Side-chain substitutions in a minibinder against a gammaproteobacterial acyltransferase

A lysine near the amino terminus of the target, an acyltransferase from Gammaproteobacteria, was the most distinctive residue of the site: it hydrogen-bonded to the backbone of a loop in the 68-residue minibinder. All structures and effects described here came from computation, not from experiment.

Target sequence: MRKFSYFGEGADFRLGAYAIETSRISLGKNVVIRPGTMLFASPQSDLSIQISIEENAMLGSGVHIYVSNHAFNDVTRPIIQQGHQDVKPVCIGKGAWIGANAIILPGVSIGENSVVGAGSVVTRSIPPRVVACGNPAKIVKRLDDEAC

Starting binder sequence: DSDVLLRAIAEVLPDADIIEMRTYDEEREGIAVVRYRLGGSLYRAEFVYNKKTKKVSVDIKLLRRAPQ

In silico complex, binder last:
Amino acid sequence: MRKFSYFGEGADFRLGAYAIETSRISLGKNVVIRPGTMLFASPQSDLSIQISIEENAMLGSGVHIYVSNHAFNDVTRPIIQQGHQDVKPVCIGKGAWIGANAIILPGVSIGENSVVGAGSVVTRSIPPRVVACGNPAKIVKRLDDEAC
Amino acid sequence: DSDVLLRAIAEVLPDADIIEMRTYDEEREGIAVVRYRLGGSLYRAEFVYNKKTKKVSVDIKLLRRAPQ
């Protein structure tokens, strides 16, 4: 599929999913994007890949990924008139599982084989092989130490 | 399924820059609504995939002409 930057073999962008600026989105092999999930890349940057979802990563339903925020530093003007902050790319690492309705904020990287709990708001990058949950998301378990 | 719709979009719109793609999974149809830029103009295309016949239909509408 040439409309994505990359669309890996076996990747499954399921009906009900939504994407903006698909040429700036890379979907790795066997990636699953479930219904209601929204991928918000941005036209405001020349970065070739702004959202990278790596091989075997799985996004639950209703996940939202953003790469930029509105600017809001000028208290004398409505926020809608202040444009956007710089694009900060997002990466979902190999084999990661993003729970339903999680929100991934600009600049976040989710480490390999990590789990983000459903409904979480991820404001900072998550290391590999952990479970993180909450708003803001915090690490609640390390997967490579022992079973919980 | 979505693979058929995604291929159809790439075939019908080979030179278009996709601004927004929204998809729907209906009982008998798959639907993709695409806003795209081509030659500076903005368009909306509706792709409908019939799950029984496995055929895709497309309807395209110009939204805004390129500025001079």
């Amino acid at each position: 599929m040439r409309k994505f930057s990359y669309f890996g073999e076996g990747a499954d962008f399921r009906l009900g999913a939504y994407a903006i600026e698909t040429s700036r989105i890379s979907l790795g092999k066997n990636v699953v994007i479930r219904p209601g999930t929204m991928l918000f890349a941005s036209p405001q940057s020349d970065l070739s890949i702004q959202i990278s979802i790596e091989e075997n990563a799985m996004l639950g339903s209703g996940v939202h990924i953003y790469v930029s925020n509105h600017a809001f530093n000028d208290v004398t003007r409505p926020i809608i008139q202040q444009g956007h902050q710089d694009v900060k790319p997002v990466c979902i690492g190999k084999g990661a599982w993003i729970g339903a309705n999680a929100i991934i904020l600009p600049g976040v990287s989710i480490g390999e084989n990590s789990v983000v709990g459903a409904g979480s708001v991820v404001t900072r990058s998550i290391p590999p092989r952990v479970v993180a949950c909450g708003n803001p998301a915090k690490i609640v378990k390390r997967l490579d130490d022992e079973a919980c | 399924d979505s693979d058929v719709l995604l291929r159809a979009i790439a075939e019908v719109l080979p030179d278009a820059d996709i601004i927004e793609m929204r998809t729907y999974d209906e009982e008998r149809e798959g639907i993709a609504v695409v806003r795209y830029r081509l030659g500076g103009s903005l368009y909306r295309a509706e792709f409908v995939y019939n799950k029984k016949t496995k055929k895709v239909s497309v309807d395209i509408k110009l939204l805004r002409r390129a500025p001079q």

That lysine was Lys3. Nearby, the binder's first strand paired with the target backbone between Gly16 and Glu21, while its first helix lay against target Met1, Phe7, Arg14 and Leu15. Each mutant was made from, and compared with, the best design so far, called the parent sequence.

1. In silico, Ala10Leu sharply lowered predicted affinity for the target. Ala10, in the binder's first helix, had only grazed target Arg2 and Lys3, and with leucine the binder could not be placed reliably. A branched hydrocarbon may have suited those polar neighbours poorly.

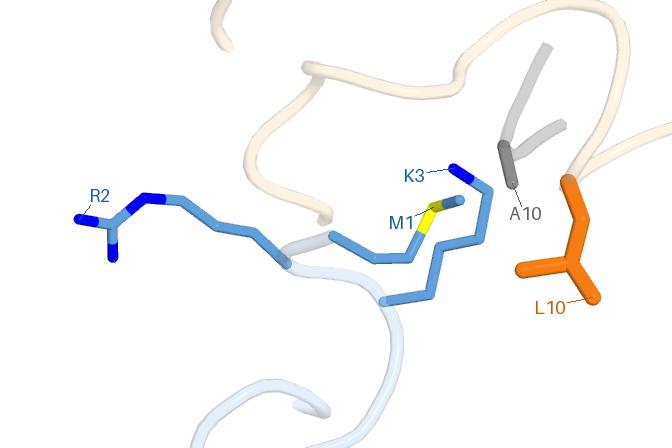
Ala10Leu beside target Met1, Arg2 and Lys3, with the old side chain gray, the new one orange and target residues blue. Here and below, any dashes link polar atoms that lie close in one sampled model; some don't hold up in repeat predictions, and the text doesn't count them.

2. Judged against the parent sequence, Leu6Met with Arg7Lys conferred greatly diminished predicted binding. Helix residue Leu6 had rested on target Met1 and Phe7, whereas Arg7 had no lasting partner. No dependable complex emerged; disturbed packing at position 6 was plausible, but neither substitution was tested alone.

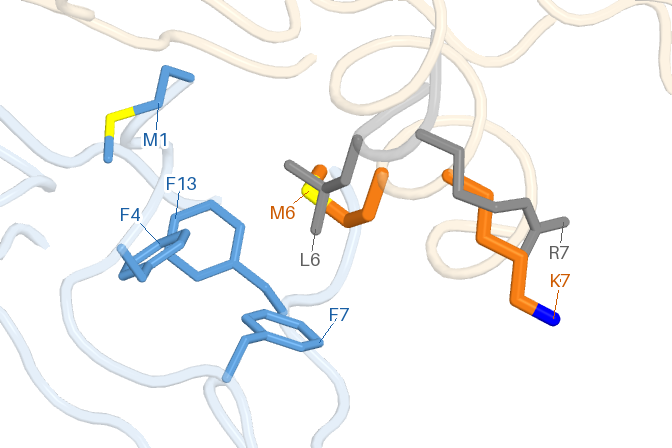
Leu6Met and Arg7Lys with target Met1, Phe4, Phe7 and Phe13.

3. The Leu5Tyr mutant was predicted to bind far less strongly. Leu5 of the helix had merely brushed target Leu15. The mutant's position on the target was uncertain, and so light a contact did not explain the loss.

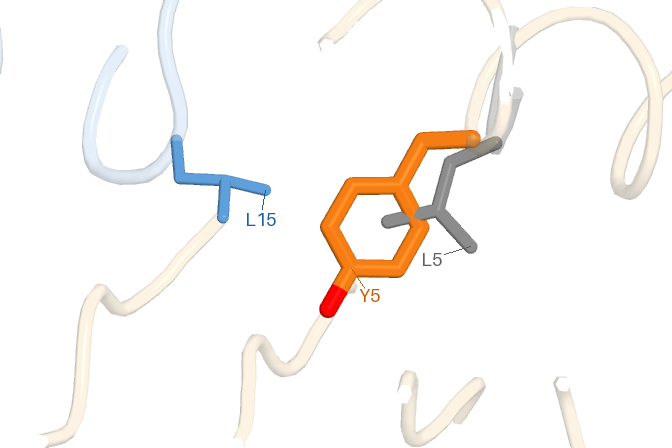
Leu5Tyr beside target Leu15.

4. In silico, Leu5Ile with Arg7Met lowered expected affinity steeply. Neither helix residue had engaged the target beyond Leu5's light touch on target Leu15. With no trustworthy model of the new complex, the cause remained open.

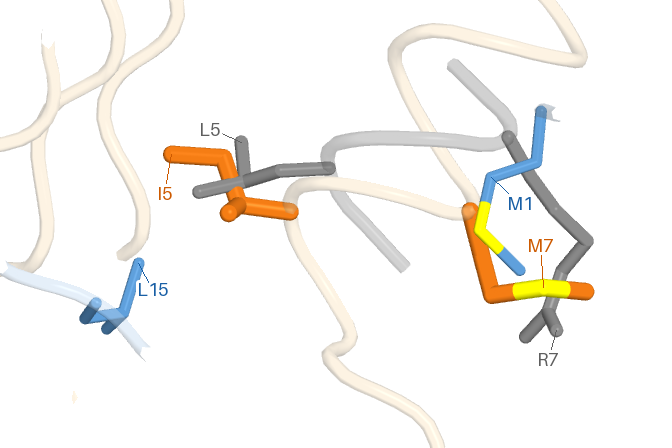
Leu5Ile and Arg7Met with target Met1 and Leu15.

5. Relative to the parent sequence, Ser2Ile with Asp15Tyr gave much weaker modelled binding and no clear placement. Helix residue Ser2 had hydrogen-bonded to the backbone of target Phe13 and lain against Arg14 and Leu15, while binder loop residue Asp15 skimmed target Lys3. Losing the serine hydroxyl may have mattered, although either substitution could have been responsible.

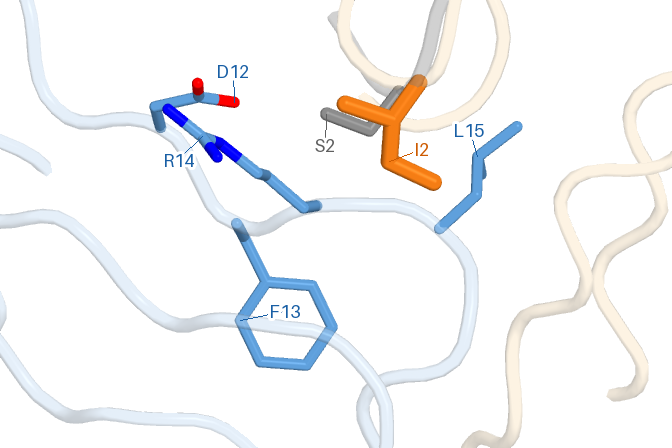
Ser2Ile, overlaid on the parent's pose, with target Asp12, Phe13, Arg14 and Leu15.

6. The Leu13Val mutant was expected to bind less strongly. Leu13, in the binder loop, had hydrogen-bonded to target Lys3 through its backbone; the mutant's contacts were unresolved. Valine branches close to the main chain, which may have altered the loop's shape.

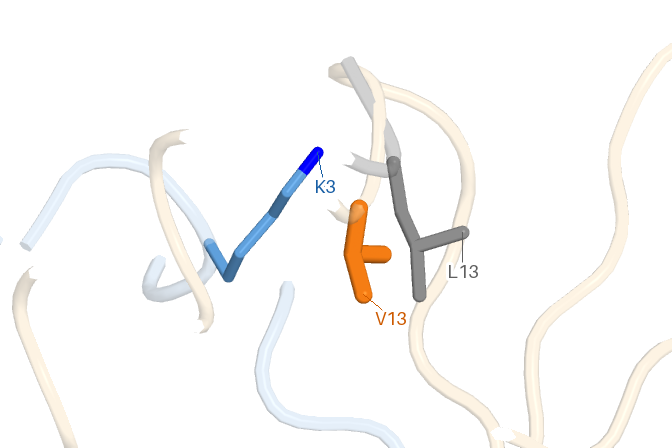
Leu13Val beside target Lys3.

7. In silico, Arg22Phe greatly reduced predicted affinity. Arg22, on the binder's first strand, had lain against target Tyr18, and phenylalanine yielded no convincing complex. A rigid ring perhaps could not replace a long, flexible, positively charged side chain beside that tyrosine.

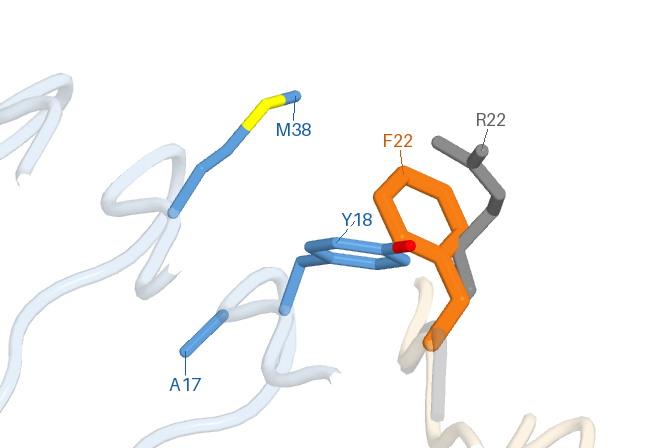
Arg22Phe with target Ala17, Tyr18 and Met38.

8. Judged against the parent sequence, Ile19Ala conferred greatly improved predicted binding. This strand position kept its backbone hydrogen bond with target Glu21, and Arg37, on the binder's second strand, gained a salt bridge to the same glutamate. The smaller side chain probably gave the charges room to meet. Ala19 was carried forward.

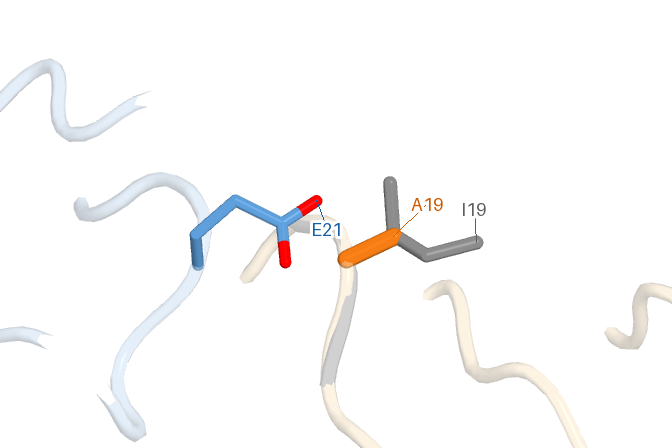
Ile19Ala beside target Glu21.

9. The Arg22Ile mutant was computed to bind much less strongly. Where arginine had leaned on target Tyr18, no new contacts could be assigned with confidence. Isoleucine generally suits strands, so the loss, like that with phenylalanine, suggested a need for arginine's reach or charge.

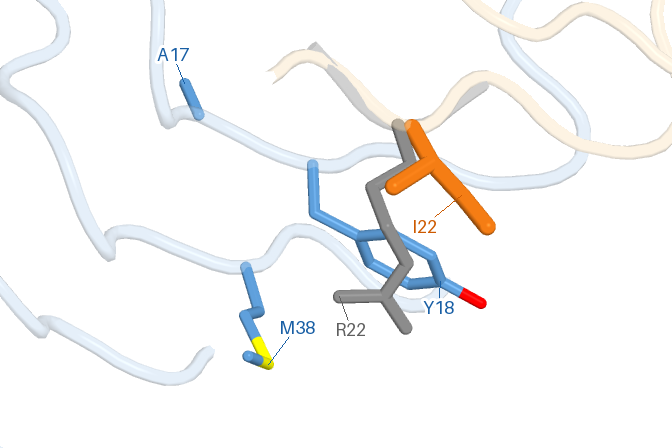
Arg22Ile with target Ala17, Tyr18 and Met38.

10. In silico, Thr23Met lowered predicted affinity. Strand residue Thr23 had touched target Leu15 and hydrogen-bonded to the backbone of Gly16 and Ala17 through both its main chain and its hydroxyl. Methionine kept the main-chain pairing and spread across target Phe13 to Gly16, but lacked the hydroxyl. Elsewhere, binder Ser2 gained a hydrogen bond to target Asp12, and binder Met21 lost contact with target Phe4. Broader packing apparently did not repay these losses.

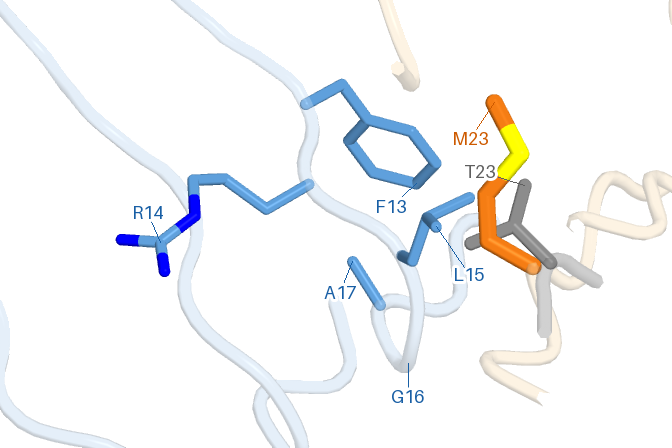
Thr23Met with target Phe13, Arg14, Leu15, Gly16 and Ala17.

11. Compared with the parent sequence, Glu20Ser with Thr23Ser conferred far poorer modelled binding and no settled arrangement. Strand residue Glu20 had hydrogen-bonded to target Tyr18 and packed against it and Ile20, probably beyond a serine's reach. At binder position 23, serine retained a hydroxyl but lacked the methyl group that may have met target Leu15. The effects could not be separated.

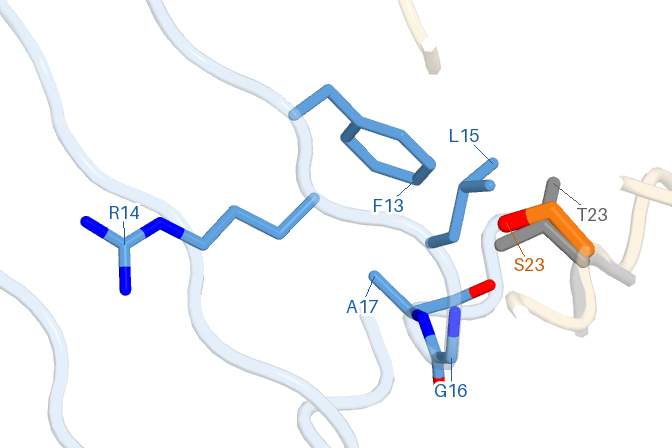
Thr23Ser, overlaid on the parent's pose, with target Phe13 through Ala17.

12. The Ala16Gln mutant was predicted to bind far more weakly. The backbone of loop residue Ala16 had hydrogen-bonded to target Lys3. The mutant had no reliable placement, perhaps because the longer side chain crowded the loop.

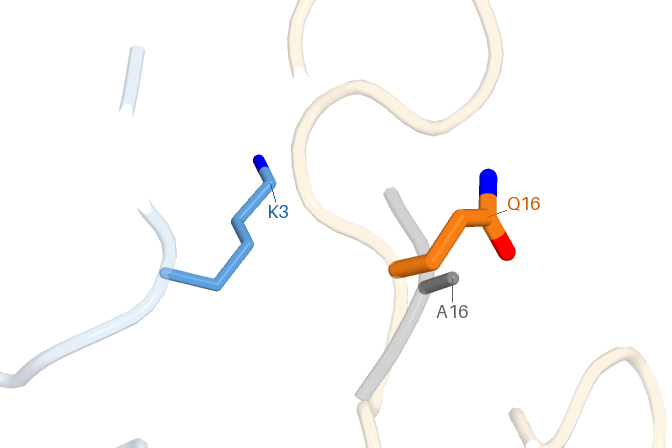
Ala16Gln beside target Lys3.

13. In silico, Ala19Leu with Arg22Phe cut expected affinity severely and left the complex undefined. These strand positions had paired with target Glu21 and rested on target Tyr18, respectively. Arg22Phe alone had been costly in an earlier parent, so leucine's share was unknown, although it restored bulk where trimming had helped.

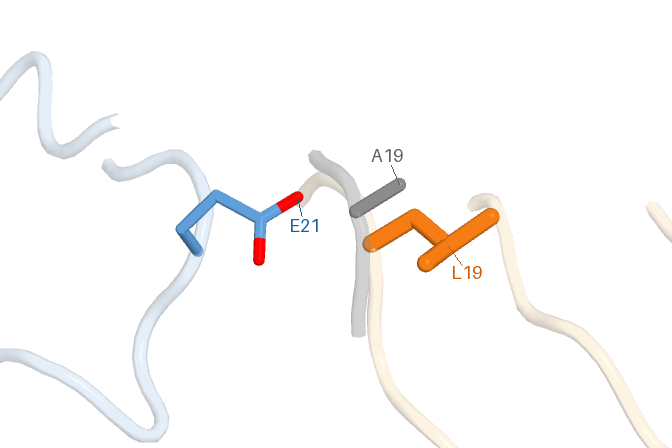
Ala19Leu beside target Glu21.

14. Judged against the parent sequence, Asp3Lys conferred improved predicted binding. Helix residue Asp3 had made no consistent target contact, and lysine just reached target Gly10 and Ala11. That touch explained little, though a positive charge may have been more welcome near target Asp12. Lys3 joined Ala19 in the parent sequence.

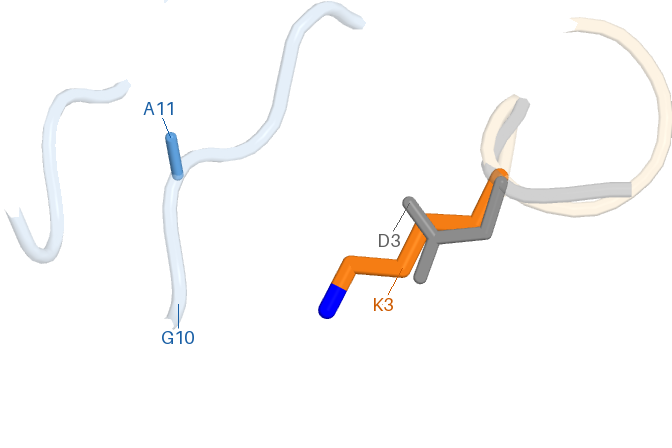
Asp3Lys with target Gly10 and Ala11.

15. The Asp15Val mutant was expected to bind much less strongly. Binder Asp15 had only glancing contact with target Lys3, too little to explain why valine gave no credible complex. Aspartate often adopts turn conformations that valine disfavors, so loop geometry was a possible cause.

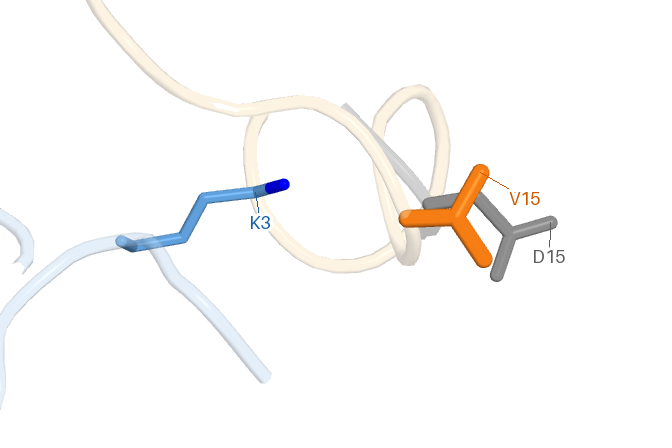
Asp15Val beside target Lys3.

16. In silico, Ile18Pro with Asp25Gln greatly lowered predicted affinity. Toward opposite ends of the binder strand, Ile18 had packed against target Lys3 and Asp25 against target Leu15; the new contacts were uncertain. Proline lacks a backbone amide hydrogen and could have disrupted the strand, but its effect was not isolated.

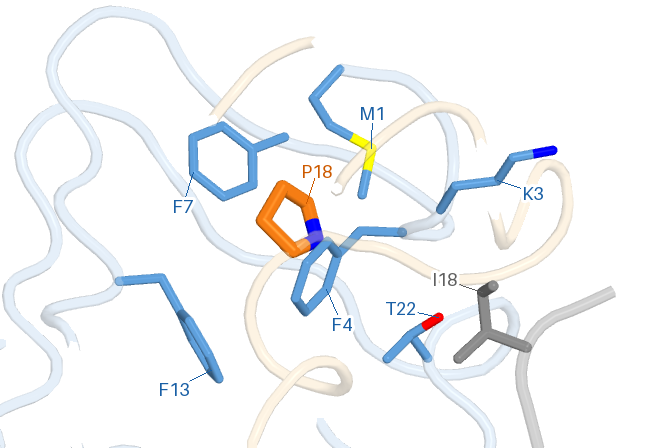
Ile18Pro, overlaid on the parent's pose, with target Met1, Lys3, Phe4, Phe7, Phe13 and Thr22.

17. Set against the parent sequence, Asp1Glu with Ile18Lys conferred much diminished computed binding, with no dependable fit. The binder's terminal Asp1 had sat near the like charge of target Asp12, and glutamate kept that charge. Lysine at position 18 may have repelled target Lys3, against which isoleucine had rested, though the pairing prevented a firm attribution.

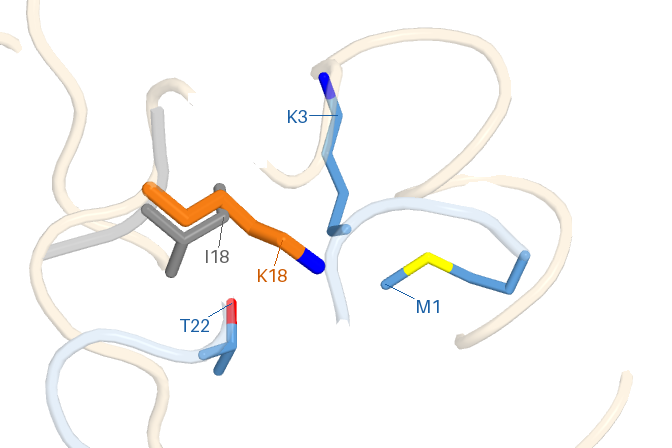
Ile18Lys, overlaid on the parent's pose, with target Met1, Lys3 and Thr22.

18. The mutant combining Leu6Tyr and Ala10Asp was predicted to bind more strongly. In the helix, Leu6 had contacted target Met1 and Phe7; tyrosine lay against Met1 and Phe13 and hydrogen-bonded to the Phe13 backbone. Binder Ala10 by now rested on target Met1; aspartate kept that contact, added Arg2 and hydrogen-bonded to its backbone. Binder Met21 also gained contact with target Met1, while binder Ser2 lost its bond to target Phe13. The new backbone bonds probably helped, although neither substitution could be credited alone. Both were kept.

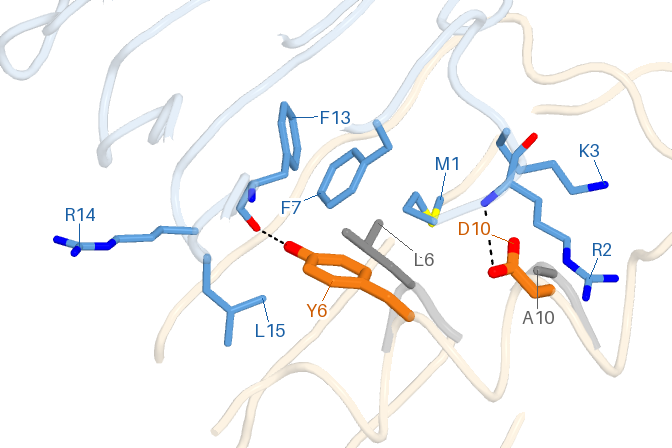
Leu6Tyr and Ala10Asp with target Met1, Arg2, Lys3, Phe7 and Phe13 through Leu15.

The best design overall carried Asp3Lys, Leu6Tyr, Ala10Asp and Ile19Ala. It ranked far above the starting sequence, and its interface was modelled with confidence.

Final binder sequence: DSKVLYRAIDEVLPDADIAEMRTYDEEREGIAVVRYRLGGSLYRAEFVYNKKTKKVSVDIKLLRRAPQ

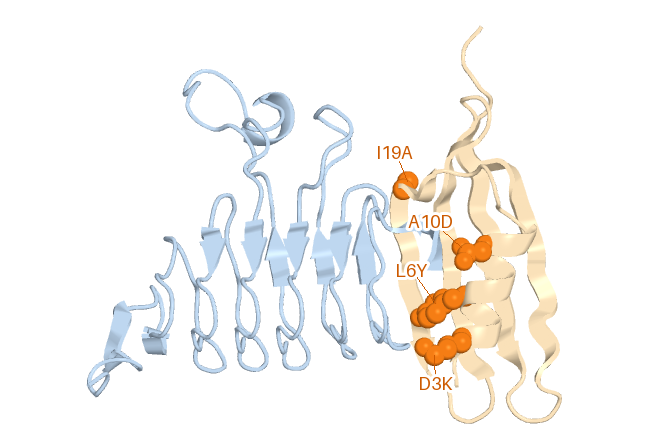
The final complex, with the target pale blue, the binder pale orange and side chains that differ from the start as orange spheres.

The predictions favored a binder whose strand paired with the target backbone through positions 19, 21 and 23. Along that strand they preferred a small Ala19, apparently letting binder Arg37 reach target Glu21, together with Arg22 against target Tyr18 and a Thr23 hydroxyl for the backbone of target Gly16 and Ala17. The best design also retained Ile18 against target Lys3, Glu20 against target Tyr18 and Ile20, and hydrophobic Met21 among target Met1, Phe4 and Phe13.

In the helix, the predictions favored lysine over aspartate at position 3, and the pair Tyr6 and Asp10, which combined packing with hydrogen bonds to the target backbone. In the loop facing target Lys3, they favored keeping Leu13, Asp15 and Ala16. They disfavored hydrophobic replacements at binder positions 22 and 23, bulk at 19, leucine at 10, tyrosine at 5, valine at 13 or 15, and glutamine at 16.